Interviewer: The target is UPF0738 protein GTNG_0708 from Geobacillus thermodenitrificans: MSNKVTVERAERKDGRLWLYADNVPVPLVHVTPKRHMLVDSDALAFVYILETDDRFLYVIIPKQWWPELKAAFAEGEPIWLESEGMALELEQFGEELAYLLENIRDNANYGETFEQAVQEVFFAE

The starting design is an 80-residue minibinder: RRRRRPLNIIFVEVYDDDGDELVDVDLFRSGDKYIVHVESDDVSDETIREGLRKYAPDDNIKIIRDRDELLSKLDEIRAQ

This is the structural model for those sequences.
């Protein structure tokens, strides 16, 4: 009974970043994007909050897909979740990611490993 | 605007004395304060606090079961 929806593939296509997951427990038509993002520093992941009729679901975007996130973020591309042939825009994703990136930079509260990972992908020169 | 405090999520399983899982909790950490979201009403606040002792050993745990209340609290913390 996991409330986590782990992204297993990410692909930029047609001006969008598509996130794919096969463990979404309900059809996406019954899912609402909640316009909030968080960090799971132990998992080296960004987390986007979804809601179903009876619980939160958390879209987990591990570090392996961060290069795709960086590229989409740089181009202002919207982020979409695909599951079982349905699609859901993760609303306000860019604004939430921008907030997190600004607050992670040089911030020891997230842990050194997580901070370094963000620096390497999003702030490398 | 005031700088928003960082928020981290920790997914925690709370077990009974026999090692059976009682409940999953979502633990939101901001500094030294912890906000806990639990969907279940079947497990008492006291039991949840005991299961989270290794993450928050003092009285800085606030338990919120209502999802709208949880999101409002997250917004409040981020705005500080």
């Amino acid at each position: 009974m996991s409330n986590k929806v782990t992204v297993e593939r990410a692909e930029r296509k047609d001006g969008r970043l598509w996130l794919y997951a096969d463990n979404v427990p309900v059809p996406l038509v019954h899912v609402t994007p909640k316009r909030h993002m968080l960090v799971d520093s132990d998992a080296l992941a960004f987390v986007y909050i979804l809601e179903t009729d009876d619980r939160f679901l958390y879209v987990i975007i591990p570090k392996q897909w961060w290069p795709e996130l960086k590229a989409a973020f740089a181009e202002g591309e919207p982020i979409w979740l695909e599951s079982e042939g349905m699609a859901l825009e993760l609303e306000q994703f860019g604004e939430e990611l921008a907030y997190l990136l600004e607050n992670i930079r040089d911030n020891a509260n997230y842990g050194e490993t997580f901070e370094q990972a963000v620096q390497e992908v999003f702030f490398a020169e | 605007r005031r700088r928003r405090r960082p928020l981290n999520i920790i997914f925690v399983e709370v077990y009974d004395d026999d090692g059976d899982e009682l409940v999953d909790v979502d633990l939101f950490r901001s500094g030294d304060k912890y906000i806990v979201h639990v969907e279940s009403d079947d497990v008492s606040d006291e039991t949840i606090r005991e299961g989270l002792r290794k993450y928050a050993p003092d009285d800085n745990i606030k338990i919120i079961r209502d999802r709208d209340e949880l999101l409002s609290k997250l917004d409040e913390i981020r705005a500080q």

Where does it sit?

Designer: Its first strand runs alongside target V39, near L38 and Y58. Its second helix lies over target F56 and E51, and its arginine-rich N-terminal loop reaches target Y99 and Y110. All structures and binding effects here are computed predictions, not measurements.

Interviewer: With that design as the baseline, would you expect R4N/L7N/E39H to destabilise the complex?

Designer: Yes, it is likely slightly destabilised. Binder N7 hydrogen-bonds to target Y99 and N103, but position 4 leaves Y99 and position 39 loses its bond to the target F56 backbone. The binder also shifts, separating its N8 from target S41.

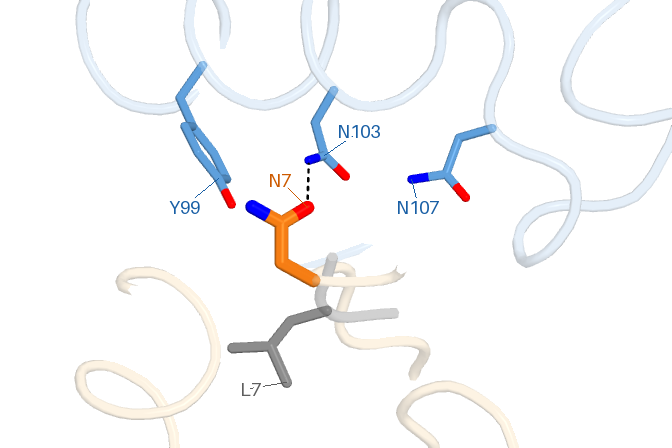
L7N near target Y99, N103 and N107, with the old side chain gray, the new one orange and target residues blue. Each close-up shows one of several predicted models, with close polar atoms joined by dashes; the text counts only contacts that most of the models share.

Interviewer: How does R67K/L71R/R78L compare with the baseline in affinity?

Designer: It is predicted to match closely, so the baseline stays. On the binder's second helix, K67 keeps the salt bridge to target E51 and R71 adds another, while L78 gives up the one to target E96. Gains and losses may cancel.

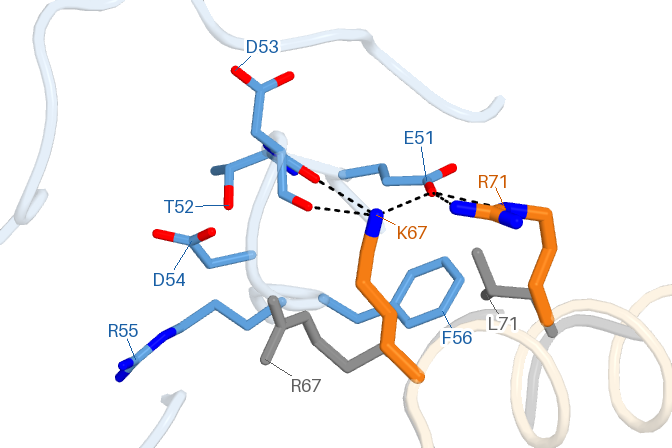
R67K and L71R beside target E51 through F56.

Interviewer: Does F11L/H37F damage the interface?

Designer: Yes, binding likely suffers. On the binder's first strand, F11 rests against target K4, Y58 and I60, whereas the smaller leucine reaches only K4. Either ring at binder position 37 meets target F56, so I suspect F11L.

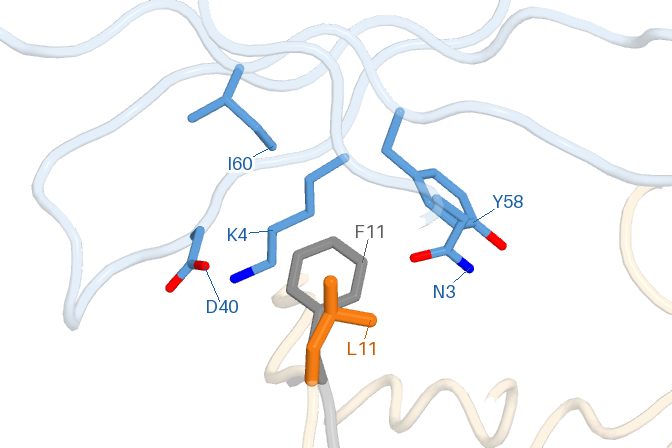
F11L with target K4, Y58 and I60.

Interviewer: Is H37F/R78T a stronger binder, a weaker one, or no change?

Designer: Essentially no change is predicted. Binder F37 still meets target F56, which adds to the suspicion about F11L. The short T78 loses the salt bridge to target E96, but binder R2 picks it up, perhaps compensating.

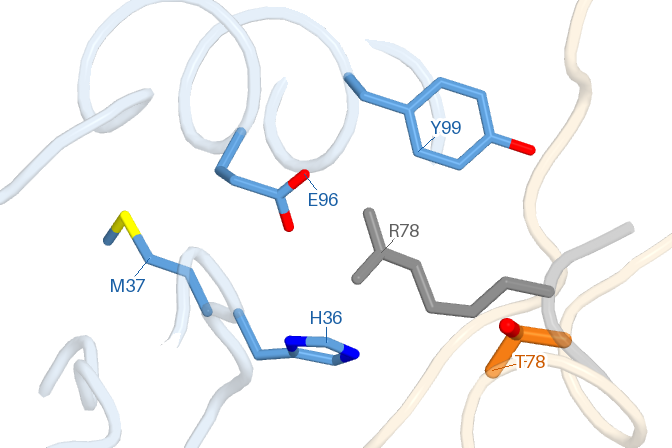
R78T near target H36, E96 and Y99.

Interviewer: Does L7F/R67F compromise recognition of the target?

Designer: Yes, predicted recognition is severely compromised. Phenylalanine cannot reproduce binder R67's salt bridge to target E51 or its bonds to the D53 and D54 backbone. The binder docks differently, with F67 against target L38 and V47, and F7 against target F56. Either edit could drive that move.

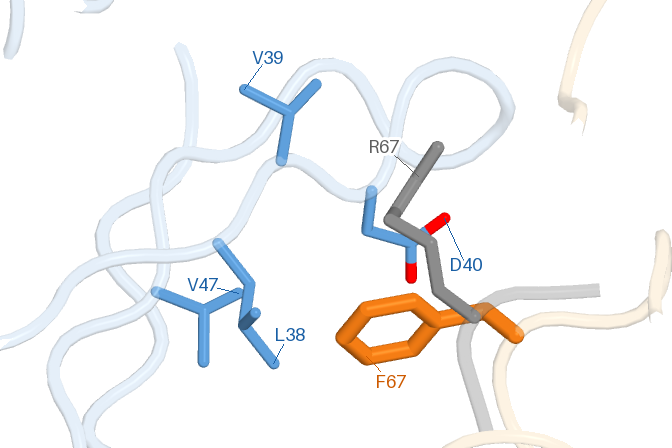
R67F with target L38, V39, D40 and V47.

Interviewer: Would R4N/L7N destabilise the complex?

Designer: No, it is likely slightly stabilised, and this becomes the baseline. Binder N4 leaves target Y99. Where L7 leaned on target L38, N7 pairs with the V39 backbone and hydrogen-bonds to target Y99, N103 and Y110, so a small amide seems to suit these polar groups. The first trial differs only by E39H, which appears unhelpful in that setting.

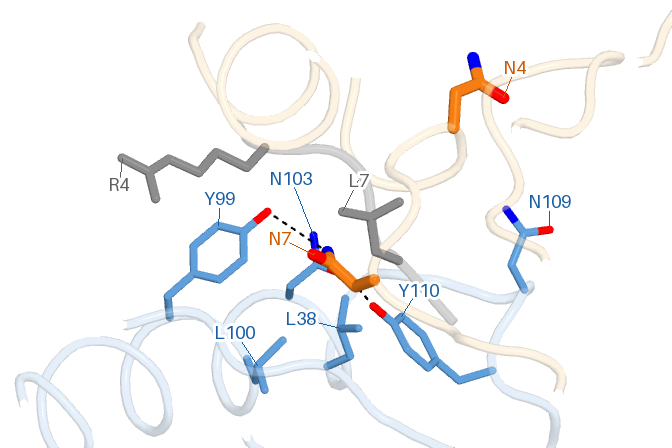
L7N and R4N among target Y99, N103, N109 and Y110.

Interviewer: How does adding E39H/L71M affect affinity?

Designer: It is predicted to outperform the baseline slightly, and both edits carry forward. Binder H39 trades a bond to the target F56 backbone for bonds to D54 and R55. The flexible M71 keeps target K34 and F56 and also reaches H36 and I49. Only L71M separates this design from the first trial's, so methionine earns credit, at least alongside H39.

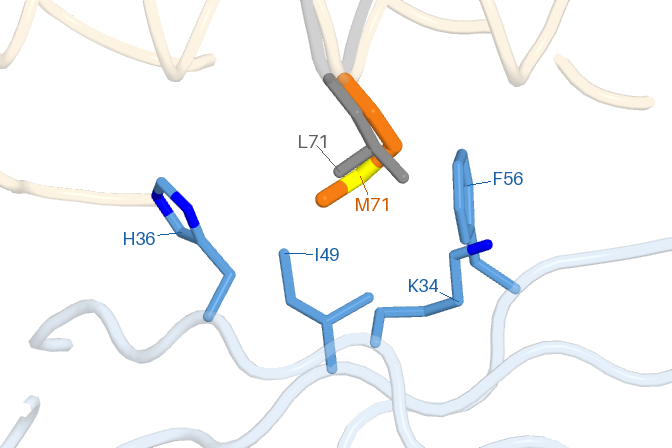
L71M with target K34, H36, I49 and F56.

Interviewer: Does R2W/I9M harm the interface?

Designer: Yes, binding likely suffers. Binder M9 retains isoleucine's contacts with target L38, V39, V47 and Y58, and the W2 backbone bonds to target N103. Binder N7 loses its bond to target Y110, but the contacts don't clearly explain the drop.

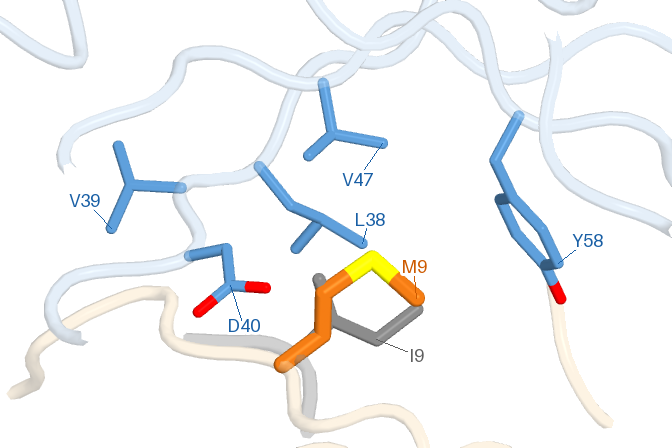
I9M among target L38, V39, V47 and Y58.

Interviewer: Sort P6A/E21K/S72A: stronger, weaker or unchanged?

Designer: Predicted binding is about unchanged, so none is kept. Alanine gives up binder P6's contact with target Y110, K21 only grazes the target's N-terminus, and position 72 has no lasting contact either way.

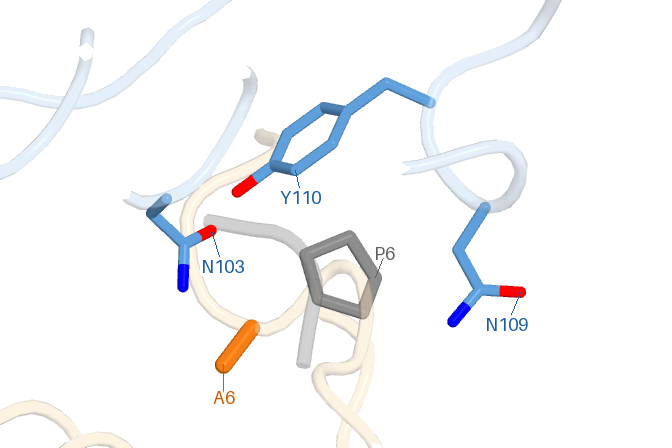
P6A near target N103, N109 and Y110.

Interviewer: Does P6A/S72A/D75R compromise recognition?

Designer: No, predicted recognition improves, making this the baseline. On the second helix, D75's hydrogen bond to target H36 gives way to one from the longer R75 to the target K34 backbone. Binder N7 also settles against target Y110, and I9 against target D40. Both alanines appeared in the previous, neutral trial, so D75R is the likeliest contributor, though it isn't tested alone.

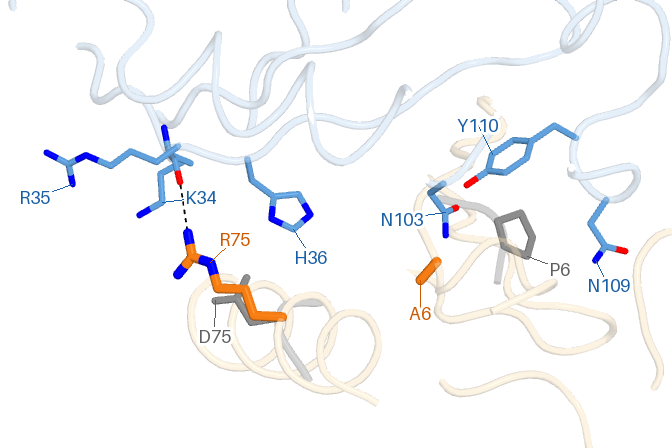
D75R and P6A with target K34, H36 and Y110.

Interviewer: Would you expect N8Q/D26N/H39L to destabilise the complex?

Designer: No, stability likely stays about the same, and the baseline stands. Binder Q8 still hydrogen-bonds to target S41, and N26 to target Y58, suggesting that position 26 needs no charge. L39 loses histidine's hydrogen bonds but remains against target R55.

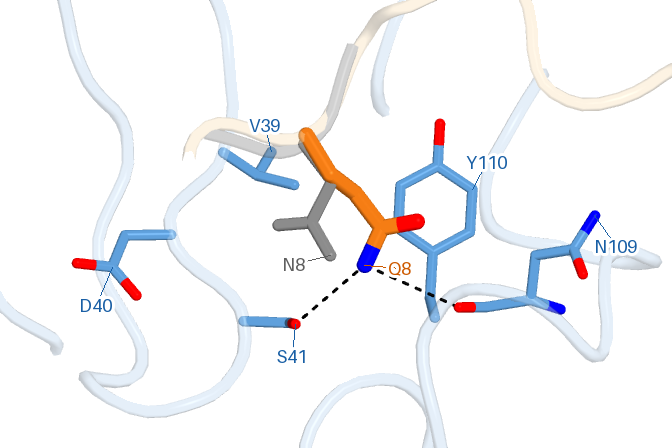
N8Q beside target V39, S41, N109 and Y110.

Interviewer: How does R29L/M71Y compare with the baseline?

Designer: Its predicted affinity falls short. Leucine cannot make binder R29's hydrogen bond to the target N109 backbone. Y71 bonds to the target K34 backbone but abandons H36, I49 and F56, perhaps because a rigid ring cannot follow the surface as methionine does. Either loss could matter.

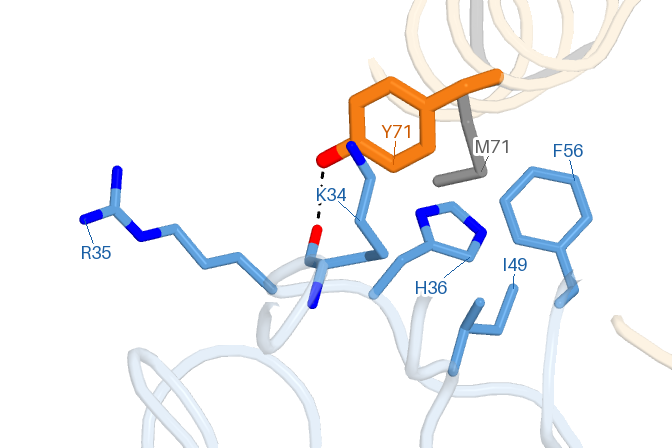
M71Y with target K34, H36, I49 and F56.

Interviewer: Does N8I/H39E/R75K damage the interface?

Designer: Yes, binding likely suffers. Each edit removes hydrogen bonds: binder position 8 to target S41, position 39 to target D54 and R55, and position 75 to target K34. E39 regains the target F56 backbone, but binder N7 loses target Y99, so the blame can't be assigned.

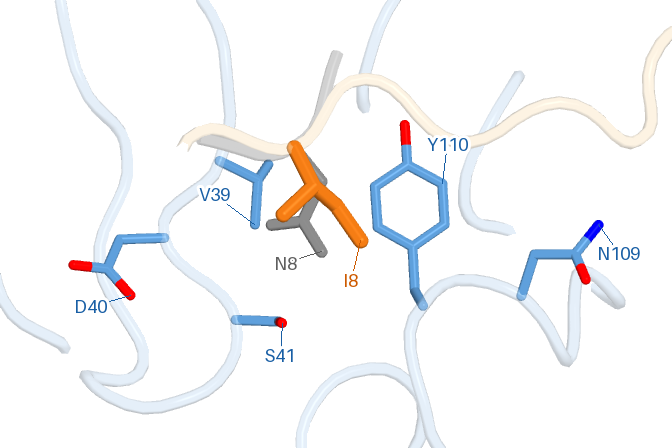
N8I beside target V39, S41 and Y110.

Interviewer: Where does N8Y/R29N/R67H belong: stronger, weaker or no change?

Designer: It is predicted to be much weaker. The bulky Y8 loses the bonds to target S41, and the shorter N29 no longer reaches target N109. H67 stays in place but has a hydrogen bond to target E51 instead of a salt bridge. Weakening several polar anchors together may explain the size of the drop.

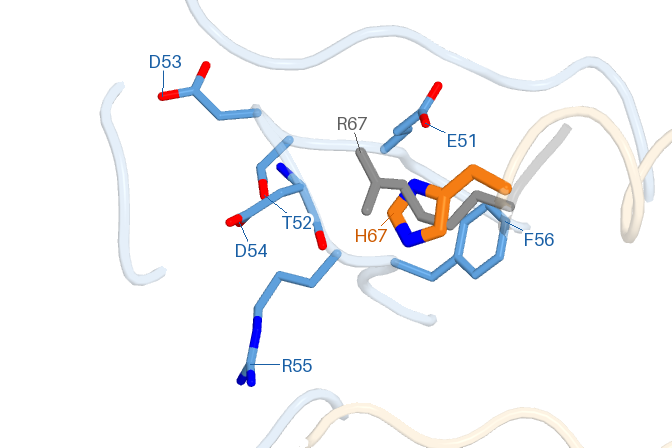
R67H beside target E51 through F56.

Interviewer: Does R1H/H39W/R67E compromise recognition?

Designer: Yes, recognition is likely compromised. Binder H1 meets target A108, and W39 keeps most of histidine's contacts with target D54 and R55. E67, however, puts a negative charge beside target E51, where arginine offered a positive one. Repulsion is a plausible cause, though it isn't isolated.

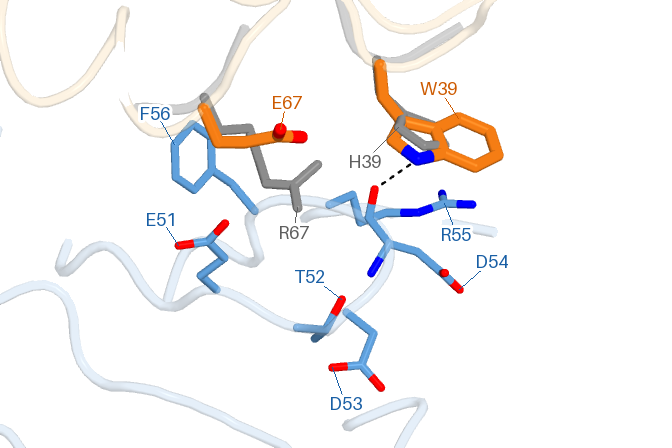
R67E and H39W with target E51, D54, R55 and F56.

Interviewer: Would N8I/R78K destabilise the complex?

Designer: No, stability likely holds about level, and the baseline stays. Binder K78 loses arginine's bonds to target H36 and M37 but keeps the E96 salt bridge. I8 exchanges target S41 for contact with Y110, so the S41 bonds appear dispensable here.

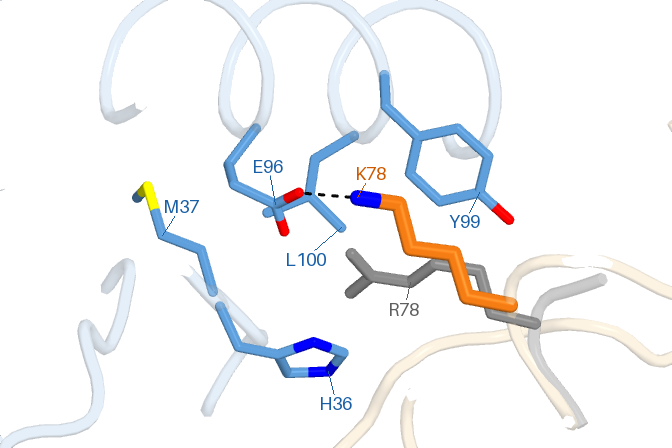
R78K near target H36, M37, E96 and Y99.

Interviewer: How does I9L/D24P compare in affinity?

Designer: It is predicted to fall short of the baseline. Binder L9 keeps the backbone pairing with target V39 but, branching differently from isoleucine, loses D40 and V47. Binder D24 only skims the target, yet proline there removes a backbone hydrogen-bond donor and could distort the second strand.

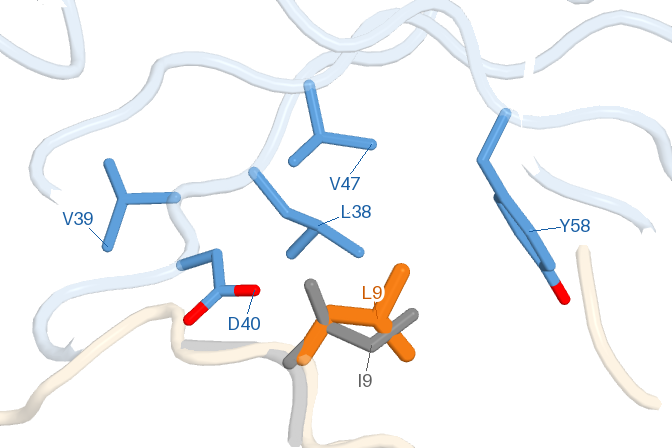
I9L among target L38, V39, D40, V47 and Y58.

Interviewer: Does R3F/F11I impair recognition?

Designer: Yes, predicted recognition is far poorer. Binder F3 finds no lasting partner, and I11 touches target V47 in place of I60. The binder shifts, and its N7 loses the bonds to target V39 and Y99. Like leucine, isoleucine may lack the ring's reach at position 11, although both come with another edit.

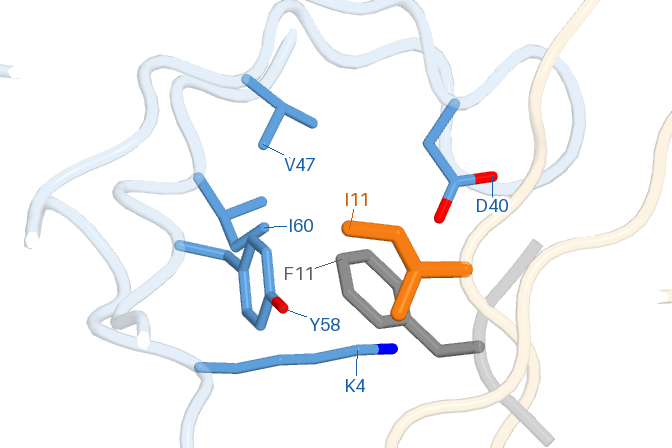
F11I with target K4, V47, Y58 and I60.

Interviewer: Which design is best overall?

Designer: The one carrying R4N/P6A/L7N/E39H/L71M/S72A/D75R, which has a confidently modelled interface and is predicted to bind far better than the start: RRRNRANNIIFVEVYDDDGDELVDVDLFRSGDKYIVHVHSDDVSDETIREGLRKYAPDDNIKIIRDRDELMAKLREIRAQ

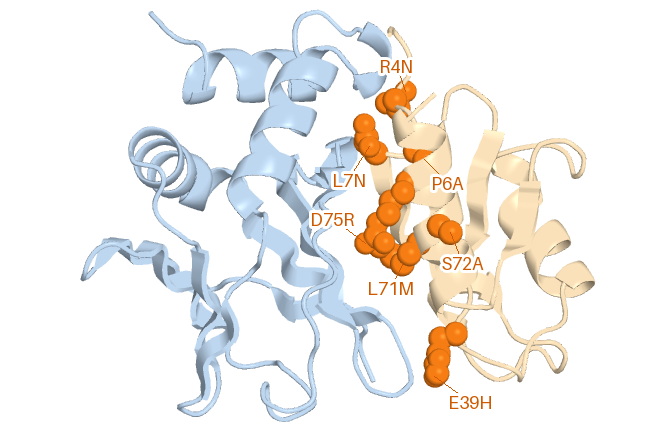
The final complex, with the target pale blue, the binder pale orange and side chains that differ from the start as orange spheres.

Interviewer: What does this target want from a binder?

Designer: The predictions favor a strand paired with target V39, with binder I9 over target L38 and V47 and an aromatic F11 reaching target Y58 and I60. Just before that strand, they favor a small amide, N7, among target Y99, N103 and Y110.

On the binder's second helix, they favor a positive residue at 67 facing target E51, a flexible hydrophobic methionine at 71 over target I49 and F56, and probably arginine at 75 reaching target K34. Binder positions 8, 26, 37 and 78 tolerate some substitution, and the value of H39 depends on its neighbours.

They disfavor variants that lose the positive charge at 67, replace F11 with an aliphatic side chain, reshape I9 or remove R29's bond to target N109. Those warnings all come from combined edits, so each remains an inference.